Researcher: The target is an HTH domain-containing protein from Eubacteriales: MIITEILKHGRENATRADELAAKLETTPRGLRSQIMRARDAGEIILYAPGGYGGYFLPSDDPEIAQKEMSAFYHVQAARCKHGLKAIAPVARKLGIPLGQLDFESEETL

The starting antibody Fv, numbered sequentially along each chain, is: VH: QITLKESGPTLVKPTQTLTLTCTVSGFSLASSPIIWIRQPPGKALEWLGVIWPDGSTNYNAAFMSRLTITKDNSKNQVVLTMNNMDPVDTATYYCARQDRSQNFFAYWGQGTLVTVSS VL: DIQMTQSPSSLSASVGDRVTITCKASQDVLNVLAWYQQKPGKAPKLLIYDAFLRETGVPDRFSGSGYGTDFTFTISSLQPEDIATYFCQQSYEPPATFGQGTKLEIK

Modelled complex:
């Protein structure tokens, strides 16, 4: 099964992680791996956090889709910033400039 | 048009059981969860509980010993039952729709003031 | 339960003023925070969701910002029809909890 064929458009149609894993006949770890591979291939798969959140594709309405993507970006960017702050002392000791990390490379440091 | 309307008694004596009915229109209870929320005069809103499309419920722990939410999909009705009412339970009671994936309440009933007094 | 602490409890301002209201969560709620307007005798109206997104039909003068525990709601230019009580709400972790509200009056 292809995850983007199971997911629905719009935040109101989000599928909970446990439900999505069951539909894909996989584990929670397997689901996260499938999401990661789809995003690596350029798919826009959004997530609404909170007690009743889940995964969805952007709305078919472009104005609503922009809001949905903005909310997702807001959360993920904050997590990335926090992660960079956590490694900053180590990067300084190792002499690694954090601004030089390349998102598109498959190479490690 | 999506609507919700609360109905039931506006005056209840201490120790009595409150029963309120939320009547909905413009959507299906088989696909949308319904929330009960109350607002004591001049105070913050308090979330009471939710009934899900499948009929399962979650209650705020502060009220769960005396709170029951049920529904009848064919009648478009959700019923709140709260036992052992006390004057501190005086509040405006609302029903609201929670979207399946939403954490927010865009559709509210008008509310009904319930006074608990001798 | 996550406690929502809102300030100020009341506020008086003139038409055209910039109004700012803050909300603090007792623990991290990410961006799962909304702002409501409530006029006397009426149900709350959703204005802002996901901390910063305006609900459909809400005027541009209403905005929200913040992430984590500290959130701000702003009316950029107060209008006479904005007399109401405003409150925040989290739904990151059930039960949903609400701020006590800020009563906004016009001088």

Modeller: All the structures and binding outcomes here are computed predictions rather than measurements.

Researcher: Does light-chain D50G impair binding to the target?

Modeller: Yes, predicted binding is impaired. Light-chain Asp50, in CDR-L2, forms a salt bridge with target Arg11 and rests against target Ala71. Glycine has no side chain for either job, which probably explains the loss, though the mutant cannot be placed reliably on the target. The starting design remains the current lead.

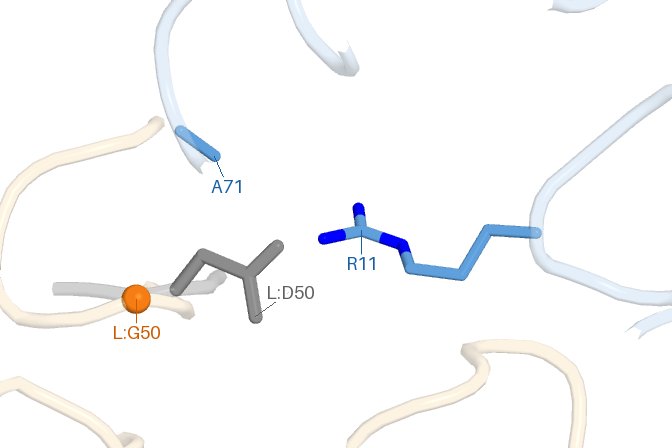
Light-chain D50G is shown with the old side chain in gray, the new residue in orange, and target Arg11 and Ala71 in blue. In every panel, a dashed line is a polar contact in that particular model; the text counts only contacts that most of the models share.

Researcher: Is binding lower or higher after heavy-chain S101R + light-chain P94A?

Modeller: Higher, as modelled, so this mutant becomes the current lead. In CDR-H3, Ser101 lies against target Arg11 and Glu12; the longer arginine reaches target Ile64 and makes a backbone hydrogen bond to Arg11. In CDR-L3, alanine gives up proline's contact with target Tyr52. Hydrogen bonds from heavy-chain Asn103 to target Pro49 and light-chain Tyr92 to target Gly51 also disappear. Arginine's reach may outweigh these losses, but neither edit is tested alone.

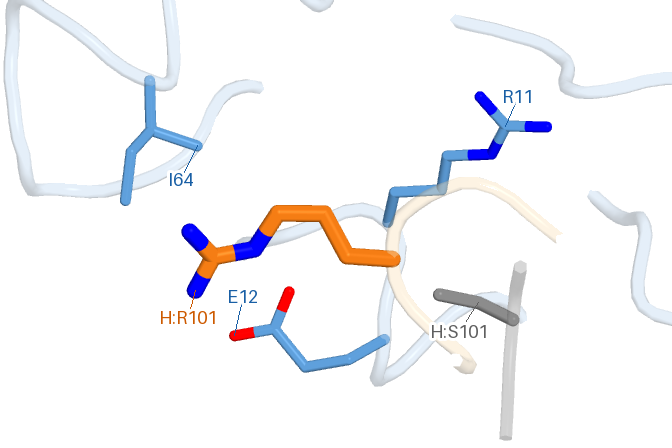
Heavy-chain S101R is shown with target Arg11, Glu12 and Ile64, the old binder overlaid on the new pose.

Researcher: If light-chain S91Y were the only difference from the current lead, would binding remain the same?

Modeller: No, it would be expected to decrease, so serine stays. Ser91 in CDR-L3 just grazes target Gly50 and Gly51. A large aromatic ring may not fit beside that loop, although there is no dependable model of this complex to confirm it.

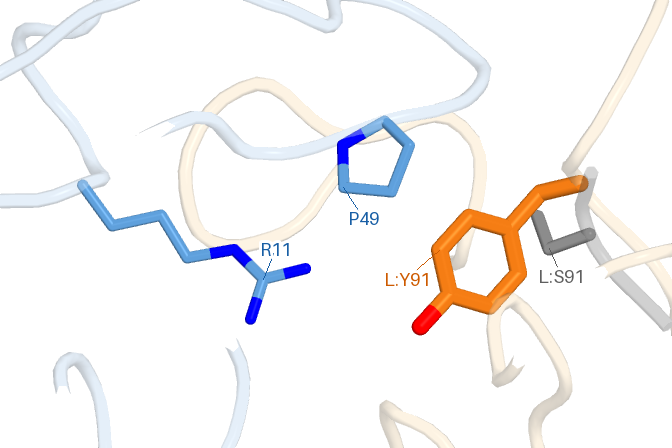
Light-chain S91Y is shown with target Arg11 and Pro49.

Researcher: Does light-chain R54K impair binding?

Modeller: No; predicted binding is left about the same. At this CDR-L2 position, arginine and lysine both only brush target Lys67, and the positive charge is preserved. The current lead keeps arginine.

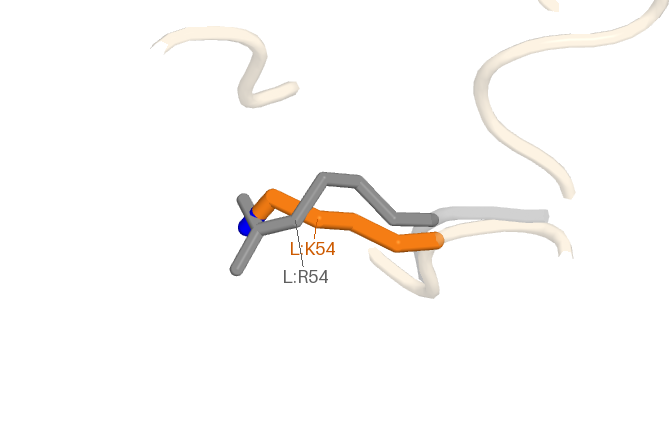
Light-chain R54K is shown with no target residue near enough to draw.

Researcher: Is binding lower or higher after heavy-chain R100W?

Modeller: Lower in the prediction, and the edit is dropped. Arg100 in CDR-H3 contacts both target Glu12 and Tyr52, whereas tryptophan keeps only Glu12. A flexible, positive side chain plausibly suits this acidic neighbour better than a rigid, neutral ring does.

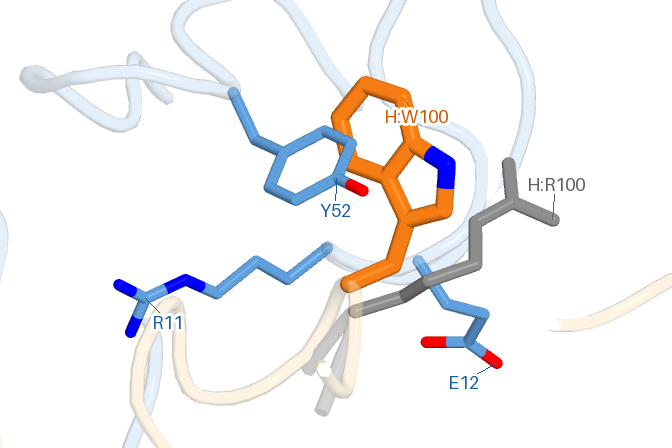
Heavy-chain R100W is shown with target Arg11, Glu12 and Tyr52.

Researcher: With heavy-chain W52L + D99A as the only changes, would binding remain the same?

Modeller: No, computed binding would decrease, so neither is kept. Trp52 in CDR-H2 sits against target Tyr52, which Asp99 in CDR-H3 only skims. Losing the aromatic contact could be the cost, but the mutant's placement is uncertain and the two effects cannot be separated.

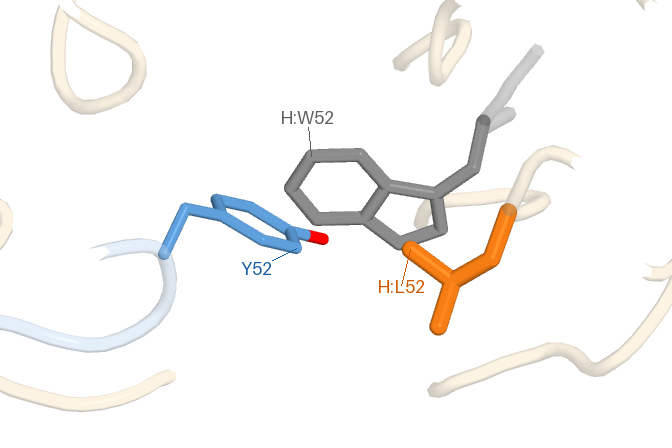
Heavy-chain W52L is shown with target Tyr52.

Researcher: Does heavy-chain P33W + light-chain S91N impair binding?

Modeller: No, it improves predicted binding, and both edits join the current lead. In CDR-H1, tryptophan keeps proline's contact with target Tyr52 while offering a broader surface. Light-chain Asn91 now meets that tyrosine too, where serine only grazed target Gly50 and Gly51. Light-chain Tyr92 regains its backbone hydrogen bond with Gly51, while heavy-chain Arg101 loses its bond to target Arg11. Enclosing Tyr52 from both chains may be the benefit, but the credit belongs to the pair.

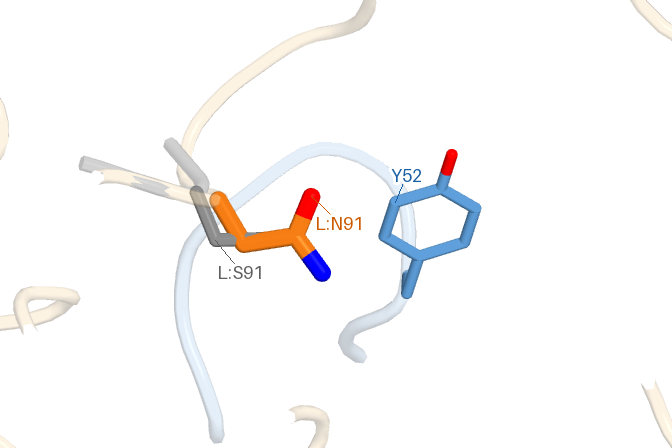
Light-chain S91N is shown with target Tyr52.

Researcher: Is binding lower or higher after light-chain D50K?

Modeller: Much lower, as predicted, so aspartate stays. The edit replaces the acid that pairs with target Arg11 and touches target Ala71 with a positive side chain. No reliable bound arrangement emerges, but turning attraction into repulsion is a likely cause.

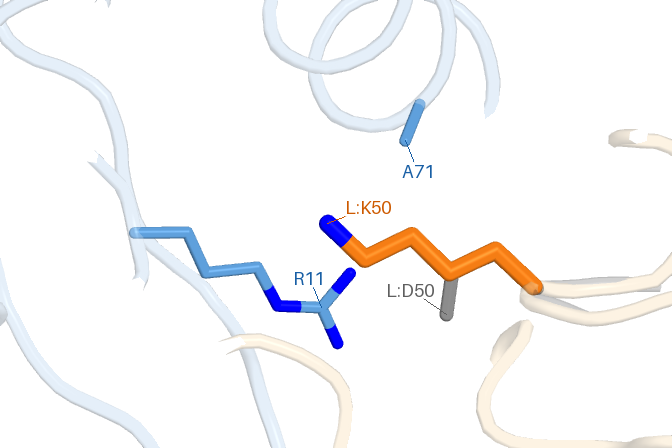
Light-chain D50K is overlaid on the earlier design's pose, with target Arg11 and Ala71.

Researcher: If heavy-chain R100N + R101N were the only difference, would binding hold steady?

Modeller: No, it would be expected to fall sharply, and both arginines are retained. In the current lead, Arg100 lies against target Glu12 and hydrogen-bonds to its backbone, while Arg101 forms a salt bridge with it. Shorter, neutral asparagines presumably lack the reach and charge for this. The mutant has no trustworthy pose, and either edit could dominate.

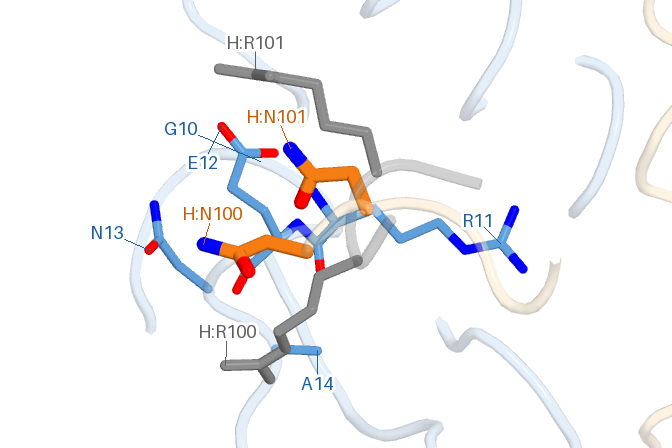
Heavy-chain R100N + R101N is overlaid on the earlier design's pose, with target Gly10, Arg11, Glu12, Asn13 and Ala14.

Researcher: Does heavy-chain R100G impair binding?

Modeller: Yes, modelled binding is impaired, and the current lead stands. Glycine loses arginine's hold on target Glu12, making only glancing contact with it and target Arg11. Light-chain Tyr92 also lets go of target Gly50 and Gly51. Heavy-chain Gln98 gains contact with target Tyr52, and heavy-chain Asn103 bonds to the target Pro49 backbone, but these apparently do not compensate.

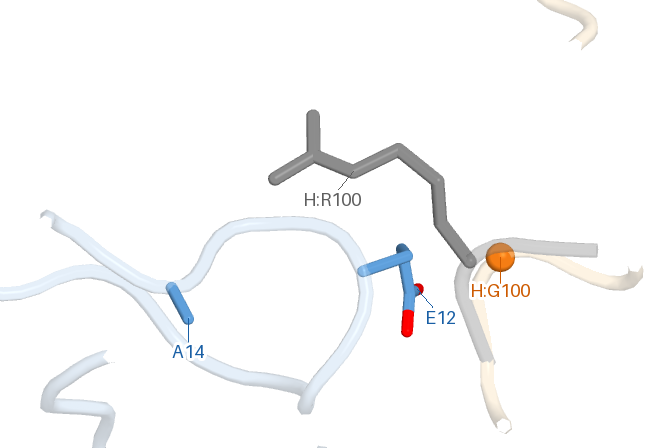
Heavy-chain R100G is shown with target Glu12 and Ala14.

Researcher: Is binding lower or higher after light-chain D50R?

Modeller: Far lower in the prediction, so the edit is discarded. Aspartate's salt bridge with target Arg11 cannot form, and the mutant's position on the target is unresolved. Both positive replacements incur large losses, against a plainer one for glycine in the starting design, which suggests that repulsion adds to the cost of removing the acid.

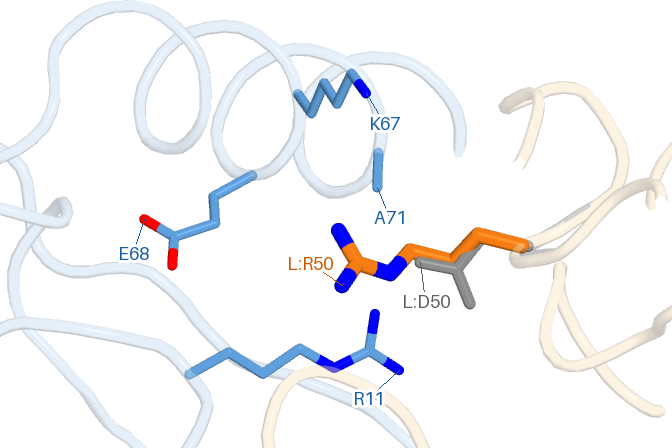
Light-chain D50R is overlaid on the earlier design's pose, with target Arg11, Lys67, Glu68 and Ala71.

Researcher: If light-chain L30V were the only change, would binding remain the same?

Modeller: No, predicted binding would increase, and valine enters the current lead. Leu30 in CDR-L1 contacts target Pro49; valine touches both Pro49 and Val75 on a target helix. Light-chain framework Tyr67 gains a hydrogen bond to target Arg79, and heavy-chain Arg101 recovers its backbone bond to target Arg11. The shorter hydrophobic side chain may let the surfaces settle closer.

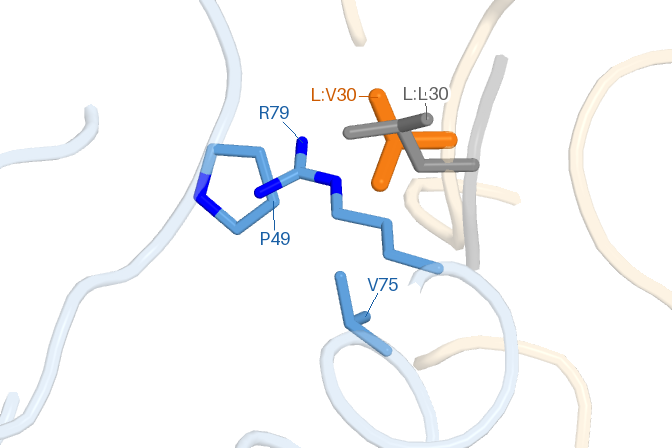
Light-chain L30V is shown with target Pro49, Val75 and Arg79.

Researcher: Does heavy-chain Q98L impair binding?

Modeller: No, it improves computed binding and is carried forward. Gln98 in CDR-H3 hardly reaches target Tyr52, whereas leucine nestles against it, probably a better match for the ring than a polar amide. Nearby hydrogen bonds rearrange: heavy-chain Arg100 switches from the backbone of target Glu12 to that of Tyr52, heavy-chain Asn103 joins it there, and heavy-chain Gln102 takes over from Arg101 in making a backbone bond to target Arg11.

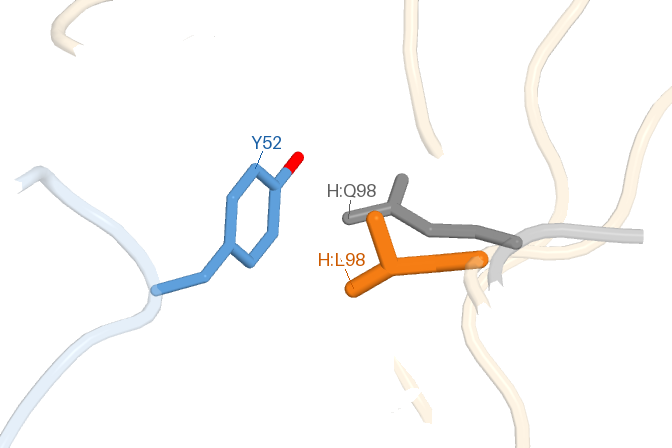
Heavy-chain Q98L is shown with target Tyr52.

Researcher: Is binding lower or higher after heavy-chain W52S + light-chain L53D?

Modeller: Lower, as modelled, so neither is adopted. Heavy-chain Trp52 by now only brushes target Tyr52, and serine makes no consistent contact. Leu53 in CDR-L2 lies along target Lys67, which aspartate scarcely touches despite its opposite charge. Light-chain Asp50 and Phe52 lose contact with target Ala71 and Ser70, respectively, though heavy-chain Arg101 regains its bond to target Arg11. Looser packing on the helix may be responsible, but neither edit is isolated.

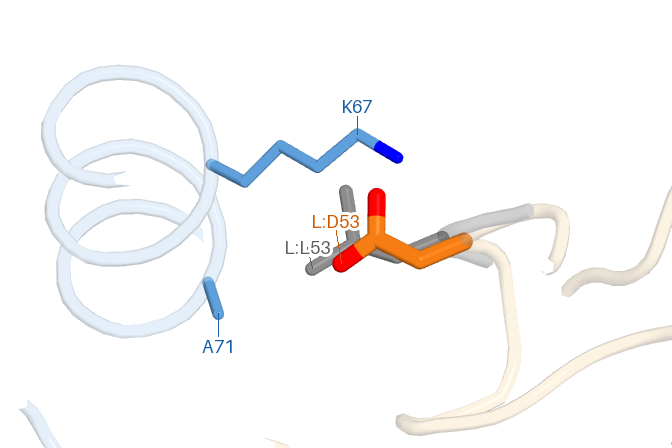
Light-chain L53D is shown with target Lys67 and Ala71.

Researcher: With only heavy-chain R100L + N103V changed, would binding remain the same?

Modeller: No, a large decrease is predicted, and the current lead is unchanged. In CDR-H3, Leu100 still touches target Glu12 and Val103 still touches target Tyr52, but both hydrogen bonds to the Tyr52 backbone vanish, along with arginine's charge. Nonpolar contact seems a poor substitute for that polar chemistry.

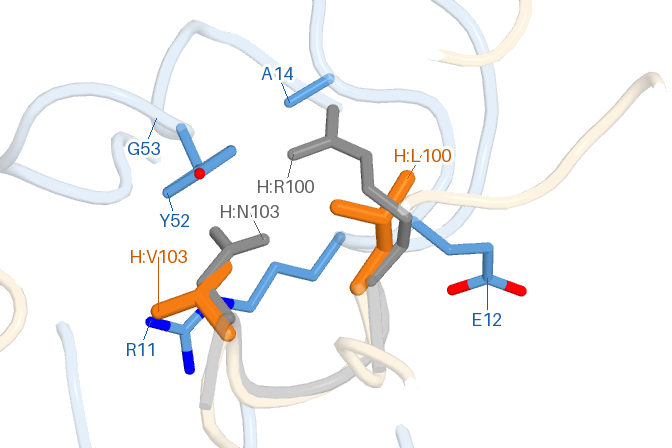
Heavy-chain R100L + N103V is shown with target Arg11, Glu12, Ala14, Tyr52 and Gly53.

Researcher: Does light-chain Y49Q + R54E impair binding?

Modeller: Yes, predicted binding is severely impaired, and the pair is set aside. Light-chain framework Tyr49 lightly touches target Arg11 and Lys67, and light-chain Arg54 makes a backbone hydrogen bond to Lys67. The mutant cannot be positioned with confidence, and those modest contacts do not explain so large a loss.

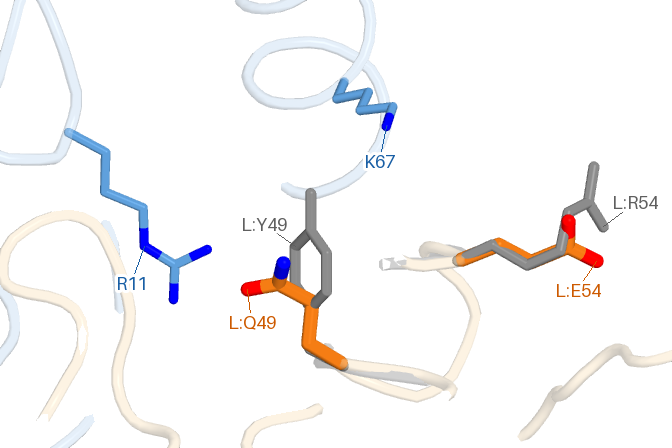
Light-chain Y49Q + R54E is overlaid on the earlier design's pose, with target Arg11 and Lys67.

Researcher: Is binding lower or higher after heavy-chain R101V + N103T?

Modeller: Much lower by prediction, so neither is kept. The binder shifts: position 101 leaves target Glu12 for Lys67 and Glu68, and position 103 trades its hydrogen bond and packing at target Tyr52 for contact with Pro49. Heavy-chain Arg100 loses Glu12 and Tyr52, and light-chain Val30 loses Pro49. Heavy-chain Trp33 picks up target Arg11, Glu12 and a bond to the Tyr52 backbone, apparently without making up the difference. The original pair may help keep CDR-H3 aligned.

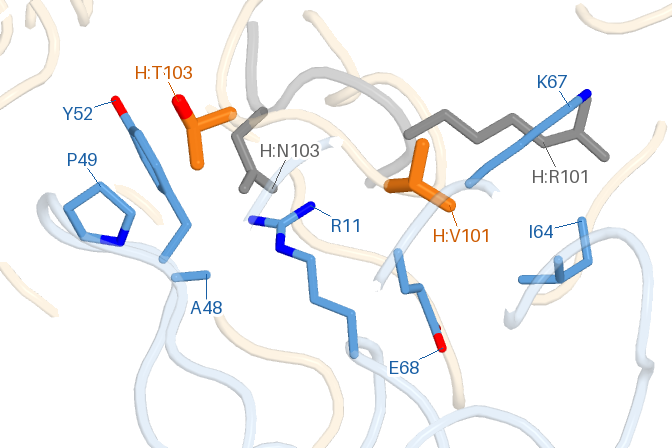
Heavy-chain R101V + N103T is shown with target Arg11, Ala48, Pro49, Tyr52, Ile64, Lys67 and Glu68, the old binder overlaid on the new pose.

Researcher: If heavy-chain R101N + light-chain Y49W were the only difference, would binding remain the same?

Modeller: No, modelled binding would drop steeply, and the current lead stays. Heavy-chain Asn101 exchanges arginine's contact with target Glu12 for a backbone hydrogen bond to target Arg11. Light-chain Trp49 presses against target Lys67, which tyrosine only skimmed. Lost charge near Glu12 or added bulk could matter, but the contacts alone do not account for the drop.

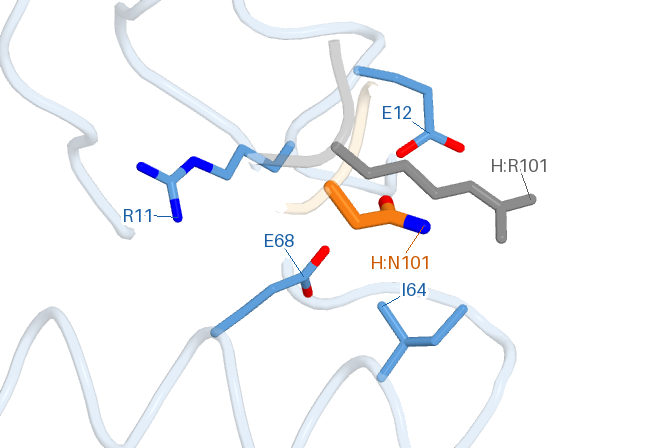
Heavy-chain R101N is shown with target Arg11, Glu12, Ile64 and Glu68.

Researcher: Which design is best overall?

Modeller: The one carrying heavy-chain P33W + Q98L + S101R and light-chain L30V + S91N + P94A. Its predicted binding is far better than the starting design's, with moderate confidence in the modelled interface. Its sequence is: VH: QITLKESGPTLVKPTQTLTLTCTVSGFSLASSWIIWIRQPPGKALEWLGVIWPDGSTNYNAAFMSRLTITKDNSKNQVVLTMNNMDPVDTATYYCARLDRRQNFFAYWGQGTLVTVSS VL: DIQMTQSPSSLSASVGDRVTITCKASQDVVNVLAWYQQKPGKAPKLLIYDAFLRETGVPDRFSGSGYGTDFTFTISSLQPEDIATYFCQQNYEAPATFGQGTKLEIK

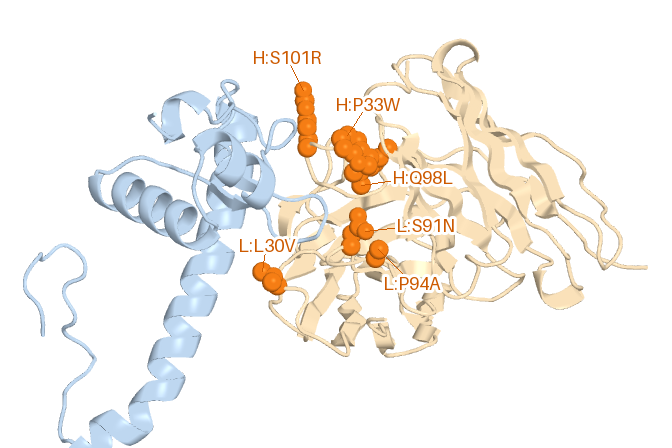
The whole final complex is shown with the target in pale blue, the binder in pale orange, and side chains that differ from the start as orange spheres.

Researcher: What does this target want from a binder?

Modeller: The predictions favor complementary charges at the target's Arg11 and Glu12 loop: aspartate at light-chain 50 and arginines at heavy-chain 100 and 101. Around target Tyr52, they favor hydrophobic packing from heavy-chain Leu98 and Trp33, a modestly sized asparagine at light-chain 91, and hydrogen bonds to the target backbone from heavy-chain Arg100 and Asn103. The evidence for Trp33, Asn91, Arg101 and Asn103 comes only from paired edits.

Along the target's helical surface, compact light-chain Val30 is favored, bridging target Val75 and the loop residue Pro49. Light-chain Phe52, Leu53 and Tyr67 supply further packing, although none is tested alone.

The predictions argue against positive charge at light-chain 50, glycine there, tyrosine at light-chain 91, and replacing heavy-chain Arg100. They also disfavor the paired edits that remove heavy-chain Trp52, Arg101 or Asn103, or light-chain Tyr49, so even a residue with little direct contact deserves caution.